Side-chain swaps in a minibinder against a Domibacillus spore coat protein

A phenylalanine flanked by leucines and a histidine marks the helical site studied here, with glutamates lying along the same helix. The target is a spore coat protein from Domibacillus, possibly a single domain of it, and the binder is a 94-residue helical miniprotein. Every structure here, and every gain, loss or lack of change, is a computational estimate rather than a measurement.

Target sequence: MMDQTLKDLLDMASLYGLLAKRYEYVDPQKHMHFELLHLKYVDQLEQHFKMLEKHHGPSSFSFSPPNAMY

Starting binder sequence: MSELSEEEIEEEEKELKKIQERVLKELEKRIDKIVELKNEGKIEEAIKELRIVAKMYIEHGTIVLANGSLKSLIDDFKEIKDEIVEIFNELANQ

Co-folded model of the target and the binder:
């Protein structure tokens, strides 16, 4: 598992969120550009959490033990 | 307004640091809860809490890196990020 990928997503989402805030009342075009990048990396981070939830979710837990299989 | 006095600047810097220290303590408390939930086998709850912590980290972590008056908190926030990544990888590799 690549620790660097999740670490990079946290760094990028944080960086672009800060940049978006920095330009919010200064430059609407830069604000929008950085806000879209921020949301892109937040969405990628959300996909990582959705995958983790699926791995441990009800669909992966719904099977009975093998001796109860038919 | 014109200019903030040195006293007003110092007061604003103290207040900002107090806010980020409170955020740091809350993040640490939630990470302790995540570890507790994981050790109790409550994996789905641990994941939900980890997602909350990651969101809080994104909102606050780089503010500390960008502000020189908060330099003393940099290592603490980097530790929070490392713990988020470590716990995520543990859950992904089980």
């Amino acid at each position: 598992m690549m620790d660097q990928t999740l670490k990079d997503l946290l760094d990028m989402a944080s960086l672009y969120g800060l940049l978006a805030k920095r330009y919010e009342y200064v430059d609407p075009q830069k604000h929008m550009h950085f806000e879209l990048l921020h949301l892109k990396y937040v969405d990628q981070l959300e996909q990582h959490f959705k995958m983790l939830e699926k791995h441990h979710g009800p669909s992966s837990f719904s099977f009975s033990p093998p001796n109860a299989m038919y | 307004m014109s200019e903030l006095s040195e006293e007003e600047i110092e007061e604003e810097e103290k207040e900002l640091k107090k806010i980020q220290e409170r955020v740091l303590k809350e993040l640490e408390k939630r990470i302790d809860k995540i570890v507790e939930l994981k050790n109790e086998g409550k994996i789905e709850e641990a994941i939900k809490e980890l997602r909350i912590v990651a969101k809080m980290y994104i909102e606050h972590g780089t503010i500390v890196l960008a502000n020189g008056s908060l330099k003393s908190l940099i290592d603490d926030f980097k530790e929070i990020k490392d713990e988020i990544v470590e716990i995520f990888n543990e859950l992904a590799n089980q």

The binder meets the target through its second and third helices. Binder Leu50, Arg51 and Ala54 gather around that phenylalanine, target Phe49, while binder Tyr57, Ile58 and Ile84 lie against target Leu10. Each step makes one or more swaps in the baseline, the best binder so far, and is compared with it.

The first step, Thr62Ile + Phe88Tyr, gives a better predicted binder. On the second helix, Thr62 hydrogen bonds to the backbone of target Ser14 and touches target Leu18; isoleucine gives up these contacts and settles against target Gly17, where the lack of a side chain leaves room for a nonpolar group. On the third helix, Tyr88 keeps the phenylalanine's place among target Leu6, His48, Phe49 and Leu52, and adds hydrogen bonding to the side chain and backbone of His48. Either swap could account for the gain, and both enter the baseline.

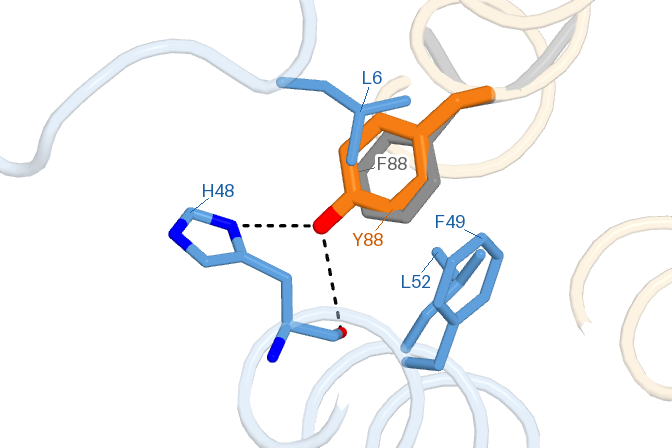
Phe88Tyr among target Leu6, His48, Phe49 and Leu52, with the old side chain gray, the new one orange and target residues blue. Throughout, dashed lines are the polar contacts of just the one model drawn; only those that persist from model to model count as bonds in the text.

With Ile43Leu, the design is a better predicted binder. This second-helix residue rests against target His56 both before and after, so the contacts do not explain the gain. Leucine generally suits a helix better than isoleucine and may also fit the histidine ring more comfortably. Leu43 is carried forward.

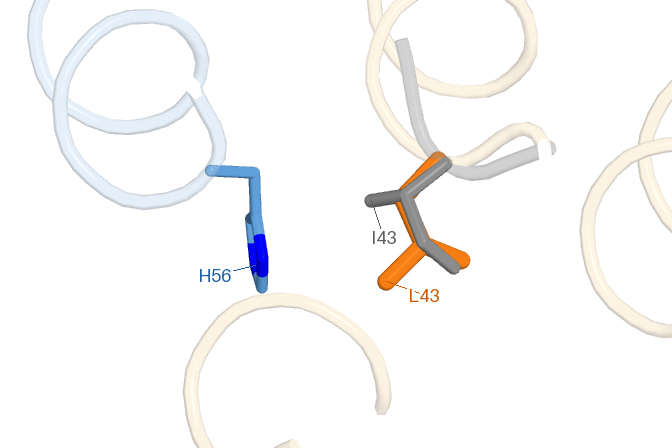
Ile43Leu beside target His56.

Glu40Gln + Asp76Pro makes a far poorer predicted binder. Neither position, in the first and third helices respectively, holds a lasting contact with the target in either form. The interface nonetheless shifts: binder Ile62 leaves target Gly17 and binder Ala66 leaves target Lys21, while new contacts include binder Ile58 with target Leu45. Proline lacks the amide hydrogen needed for helical hydrogen bonding, so distortion of the third helix is a plausible cause, though it is not tested alone. The baseline stays.

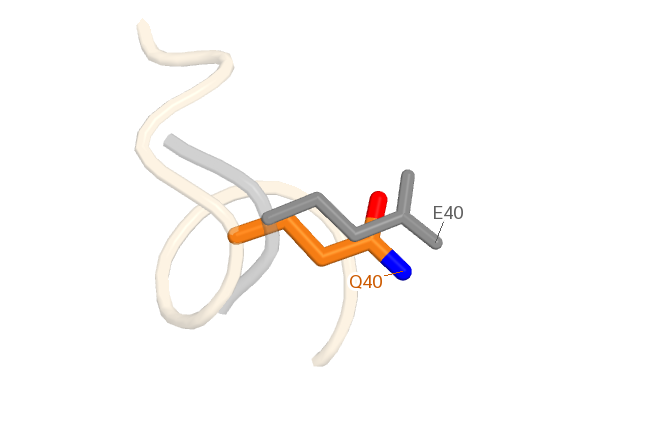
Glu40Gln, with no target residue near enough to be drawn.

The pair Arg51Ile + Ile84Glu yields a much poorer predicted binder. In the baseline, Arg51 forms salt bridges with target Glu46 and Glu53 while lying against Phe49, and Ile84 covers target Leu10. The variant cannot be placed reliably on the target, so its contacts are unknown. It both removes the salt bridges and puts a carboxylate where a nonpolar contact used to be, and this step cannot separate the two effects. Neither swap is kept.

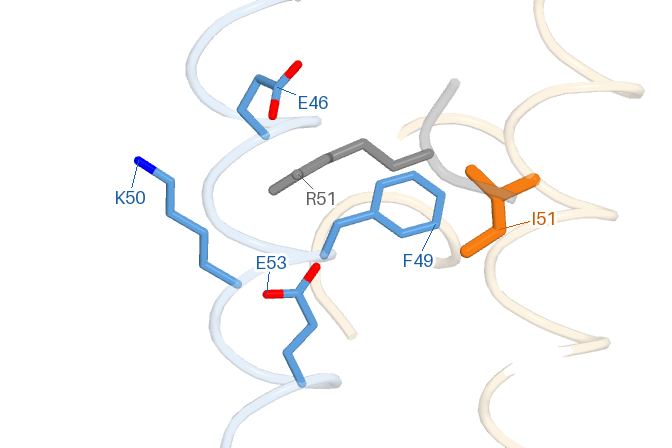
Arg51Ile, overlaid on the earlier design's pose, with target Glu46, Phe49, Lys50 and Glu53.

Leu43Tyr is a far poorer predicted binder. Tyrosine still touches target His56, as leucine does, so the contacts again offer no explanation. Taken with the isoleucine result, this suggests a position sensitive to shape, where a large, rigid ring is hard to accommodate. Leu43 remains.

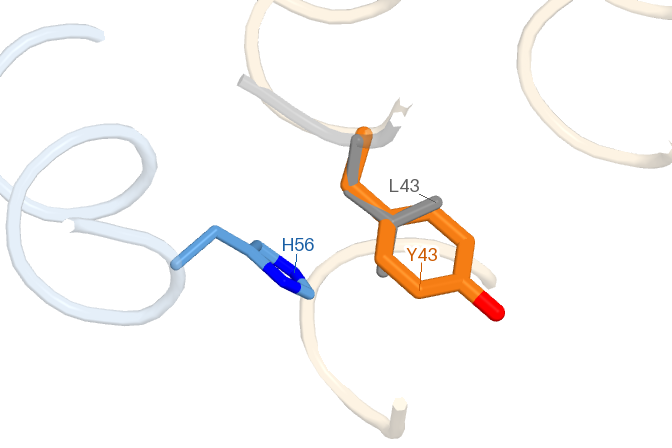
Leu43Tyr next to target His56.

Next, Glu44Gln + Arg51Lys + Gly61Ile produces a better predicted binder. All three lie in the second helix. Glu44 merely touches target Gly57, whereas Gln44 hydrogen bonds to the backbone of target Glu53 and His56; an amide can donate to backbone carbonyls, which a carboxylate cannot. Lys51 retains the salt bridge to target Glu46 and the contact with Phe49, but loses the bridge to Glu53. Ile61 only grazes target Ser14, although replacing glycine may steady the helix. The credit cannot be divided, and all three join the baseline.

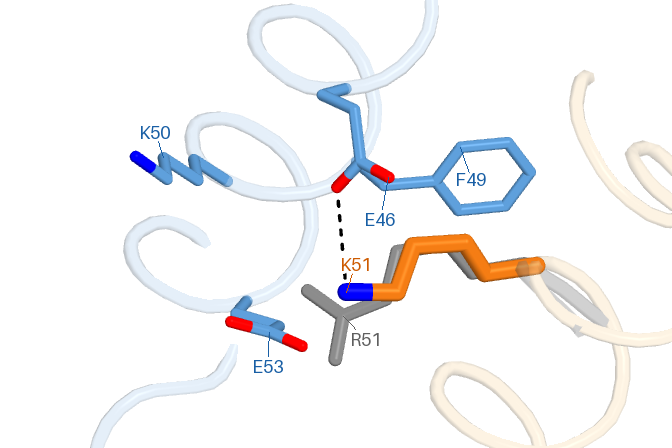
Arg51Lys with target Glu46, Phe49, Lys50 and Glu53.

Lys51Ile leaves the design about as good a predicted binder as the baseline. The salt bridge to target Glu46 disappears, but isoleucine lies against both Glu46 and Phe49, and binder Lys55 adds a close contact with Glu46. Covering the phenylalanine therefore seems to matter more here than carrying a charge. In hindsight, Ile84Glu becomes the likelier cause of the earlier loss with Arg51Ile, though the baseline has changed since. Lys51 is retained.

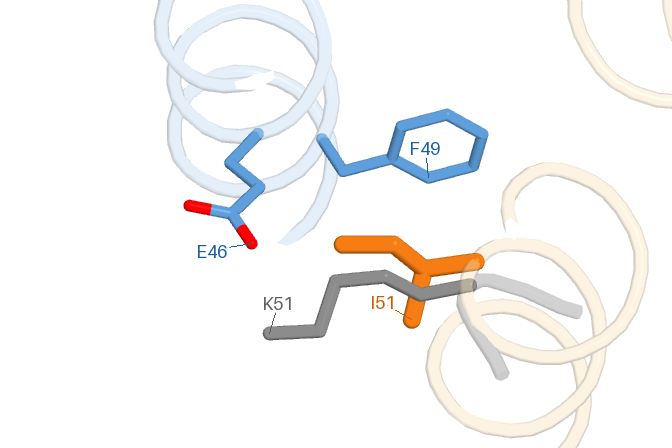
Lys51Ile against target Glu46 and Phe49.

A much poorer predicted binder results from Gln44Leu + Lys51Tyr + Tyr88Gln. No dependable arrangement of the complex emerges. Leucine cannot make the hydrogen bonds of Gln44, tyrosine puts a bulky ring beside target Phe49, and glutamine removes the aromatic ring lodged among target Leu6, His48, Phe49 and Leu52. Losing that ring is a reasonable suspect, given how much nonpolar surface it covers, but no swap is isolated. All are dropped.

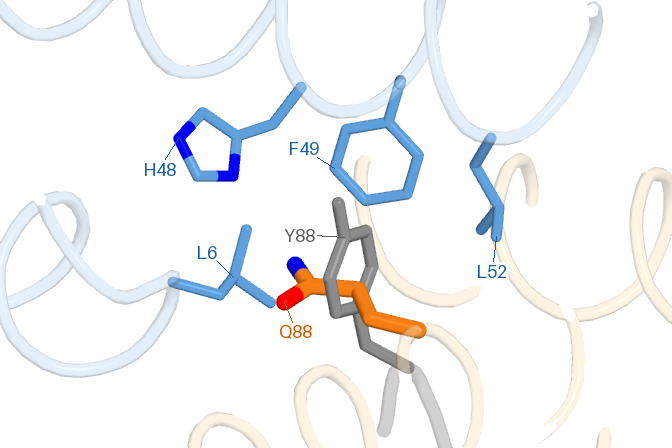
Tyr88Gln, superimposed on the earlier design's pose, with target Leu6, His48, Phe49 and Leu52.

Leu65Trp is neither a better nor a poorer predicted binder to any clear degree. Leu65, on the second helix, touches target Leu18, and the larger tryptophan reaches target Ser14 as well. Elsewhere, binder Tyr88 loses its side-chain hydrogen bond and packing with target His48. This end of the site appears to have room for bulk without a net reward for it, and the baseline keeps leucine.

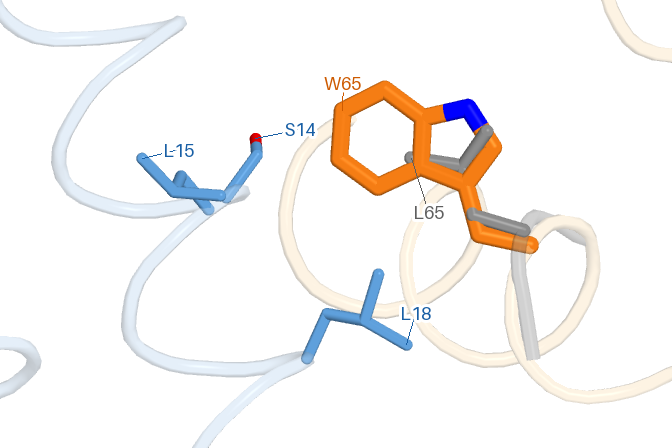
Leu65Trp near target Ser14, Leu15 and Leu18.

With Lys51Arg + Lys81Met + Tyr88Phe, the design is a comparable predicted binder. Arg51 restores the salt bridge to target Glu53. Lys81, on the third helix, pairs with target Asp11 but sits close to the like charge of target Lys7; methionine removes both the attraction and the repulsion, and rests on Lys7 and Leu10. Phe88 keeps the ring contacts without hydrogen bonding to target His48. Unless the swaps offset one another, the ring at 88 matters more than its hydroxyl. The baseline is unchanged.

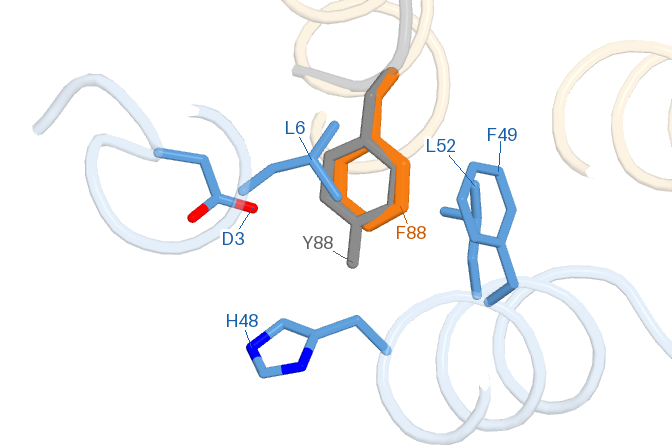
Tyr88Phe with target Asp3, Leu6, His48, Phe49 and Leu52.

Ala92Leu gives an essentially equivalent predicted binder. Near the end of the third helix, alanine only brushes target Leu52 and His55. Leucine makes fuller contact with Leu52, and a backbone hydrogen bond forms with His55, but binder Gln44 loses its bond to the backbone of target His56. The gains and the loss may cancel, and Ala92 stays.

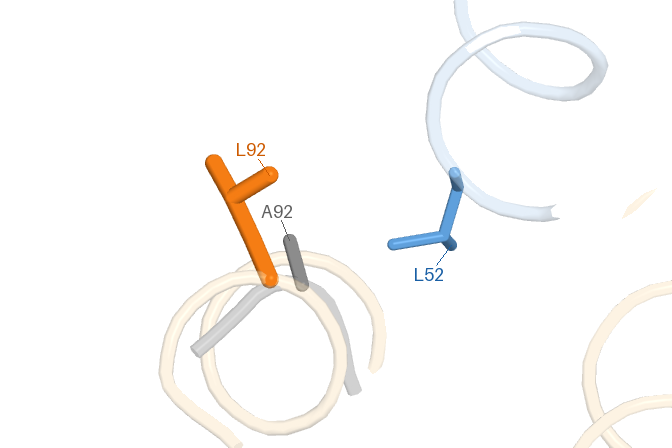
Ala92Leu beside target Leu52.

The combination Gln44Ser + Ile58Tyr + Ile61Thr is a poorer predicted binder. The shorter Ser44 still bonds to the backbone of target His56 but no longer to that of Glu53. Ile58 sits against target Leu10 and Ala13, whereas Tyr58 leaves Leu10 and extends from Ala13 toward His38, Val42 and Leu45. Thr61, like isoleucine, scarcely meets target Ser14. Binder Lys55 also loses its salt bridge to target Glu46, and binder Lys81 its contact with Leu10. Uncovering Leu10 may cost more than the tyrosine's new contacts return, though the swaps are not separated. None is adopted.

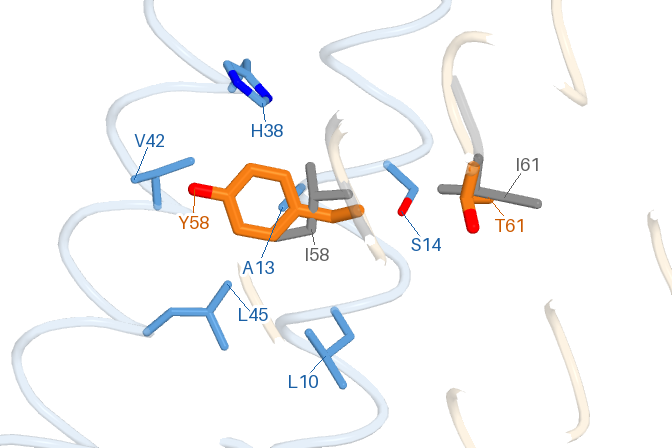
Ile58Tyr and Ile61Thr with target Leu10, Ala13, Ser14, His38, Val42 and Leu45.

Ala54Gly + Lys55Glu + Ile58Lys turns the design into a far poorer predicted binder. Its position on the target is too uncertain to assign contacts. Glycine removes the methyl group that touches target Phe49 and can loosen the helix, glutamate replaces a salt-bridge partner of target Glu46 with a like charge, and lysine brings a charge to the nonpolar patch at target Leu10 and Ala13. Any or all could contribute, and the baseline stands.

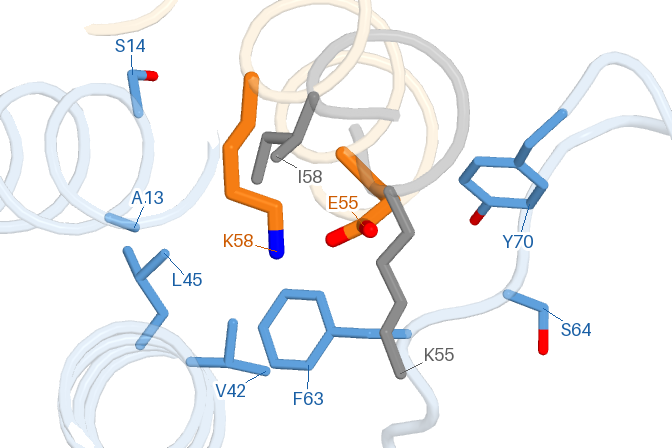
Ile58Lys and Lys55Glu, with target residues including Ala13, Ser14, Val42 and Leu45.

After Val35Thr + Lys51Met, the design is a similar predicted binder. Position 35, in the first helix, has no persistent target contact with either residue. Met51 trades the salt bridge for packing against target Glu46 and stays on Phe49, much as isoleucine does. Binder Lys48 gains a contact with target Glu53, while binder Tyr88 loses its hydrogen bond to the side chain of target His48. Charge at 51 again appears dispensable. The swaps are not carried forward.

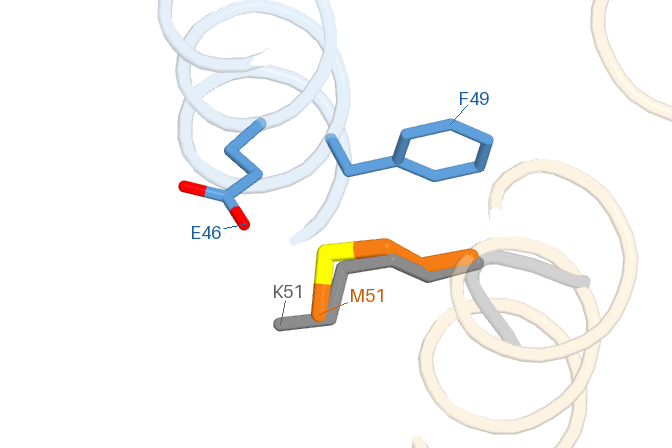
Lys51Met against target Glu46 and Phe49.

Lys55His is roughly the baseline's equal as a predicted binder. Histidine replaces the salt bridge to target Glu46 with a hydrogen bond and close packing against the same residue. Either kind of polar partnership seems to serve at this second-helix position, and Lys55 is kept.

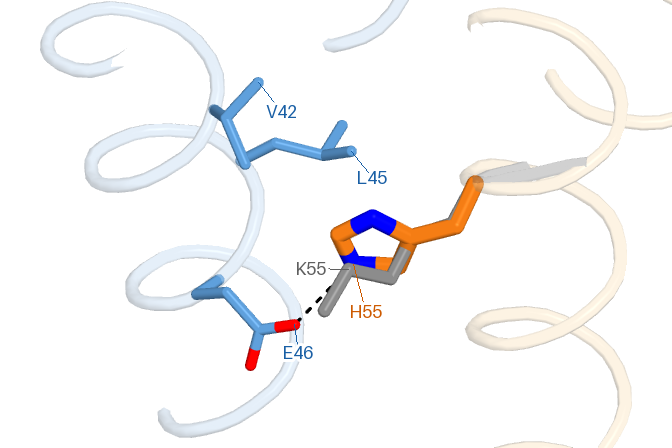
Lys55His with target Val42, Leu45 and Glu46.

Lys55Asn + Ile62Asn makes a poorer predicted binder. The short Asn55 no longer engages target Glu46 and only skims target Val42 and Leu45. Ile62, which in this baseline lies against target Ser14 and Gly17, becomes an asparagine touching Gly17 alone. Binder Gln44 also loses its bond to the backbone of target His56. Reduced reach at 55 and reduced nonpolar cover at 62 are both plausible causes, and neither swap is kept.

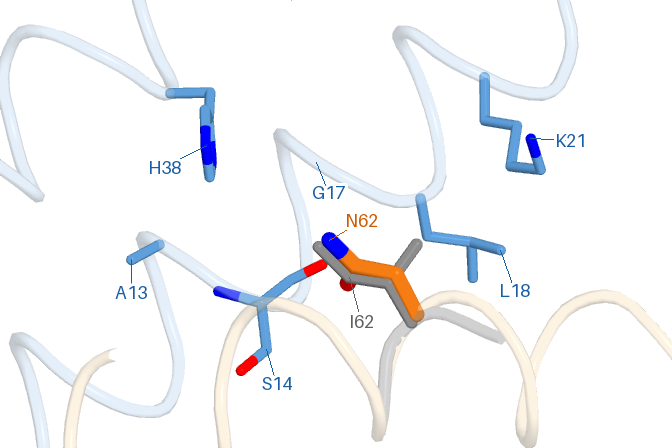
Ile62Asn with target Ala13, Ser14, Gly17, Leu18, Lys21 and His38.

The best design overall carries Ile43Leu + Glu44Gln + Arg51Lys + Gly61Ile + Thr62Ile + Phe88Tyr. It is a far better predicted binder than the start, and its interface is modelled with confidence.

Final binder sequence: MSELSEEEIEEEEKELKKIQERVLKELEKRIDKIVELKNEGKLQEAIKELKIVAKMYIEHIIIVLANGSLKSLIDDFKEIKDEIVEIYNELANQ

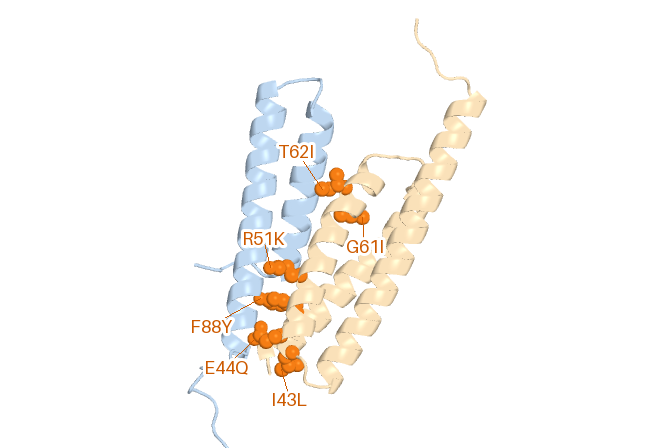
The whole final complex, with the target pale blue, the binder pale orange and the side chains that differ from the start as orange spheres.

Against this target, the predictions favor a nonpolar center with polar partners at its edges. Binder Leu50, Ala54 and an aromatic ring at 88, tyrosine or phenylalanine, surround target Phe49, while binder Ile47 and Leu91 cover target Leu52. Binder position 51 also rests on Phe49 and accepts lysine, arginine, isoleucine or methionine. Binder Tyr57 and Ile58 cover target Leu10, and the best design keeps isoleucine at 62, over target Ser14 and Gly17. At the edges, the predictions favor leucine at 43 against target His56, the one gain traced to a single swap, along with glutamine at 44 for the target backbone and lysine or histidine at 55 for target Glu46. Extra bulk at 65 or 92 brings no predicted benefit.

The clearest thing to avoid is tyrosine at 43. On the weaker evidence of combined swaps, the predictions also disfavor proline in the third helix, charge at 58 or 84, tyrosine at 58, glycine at 54, glutamate at 55, asparagine at 55 or 62, and loss of the ring at 88.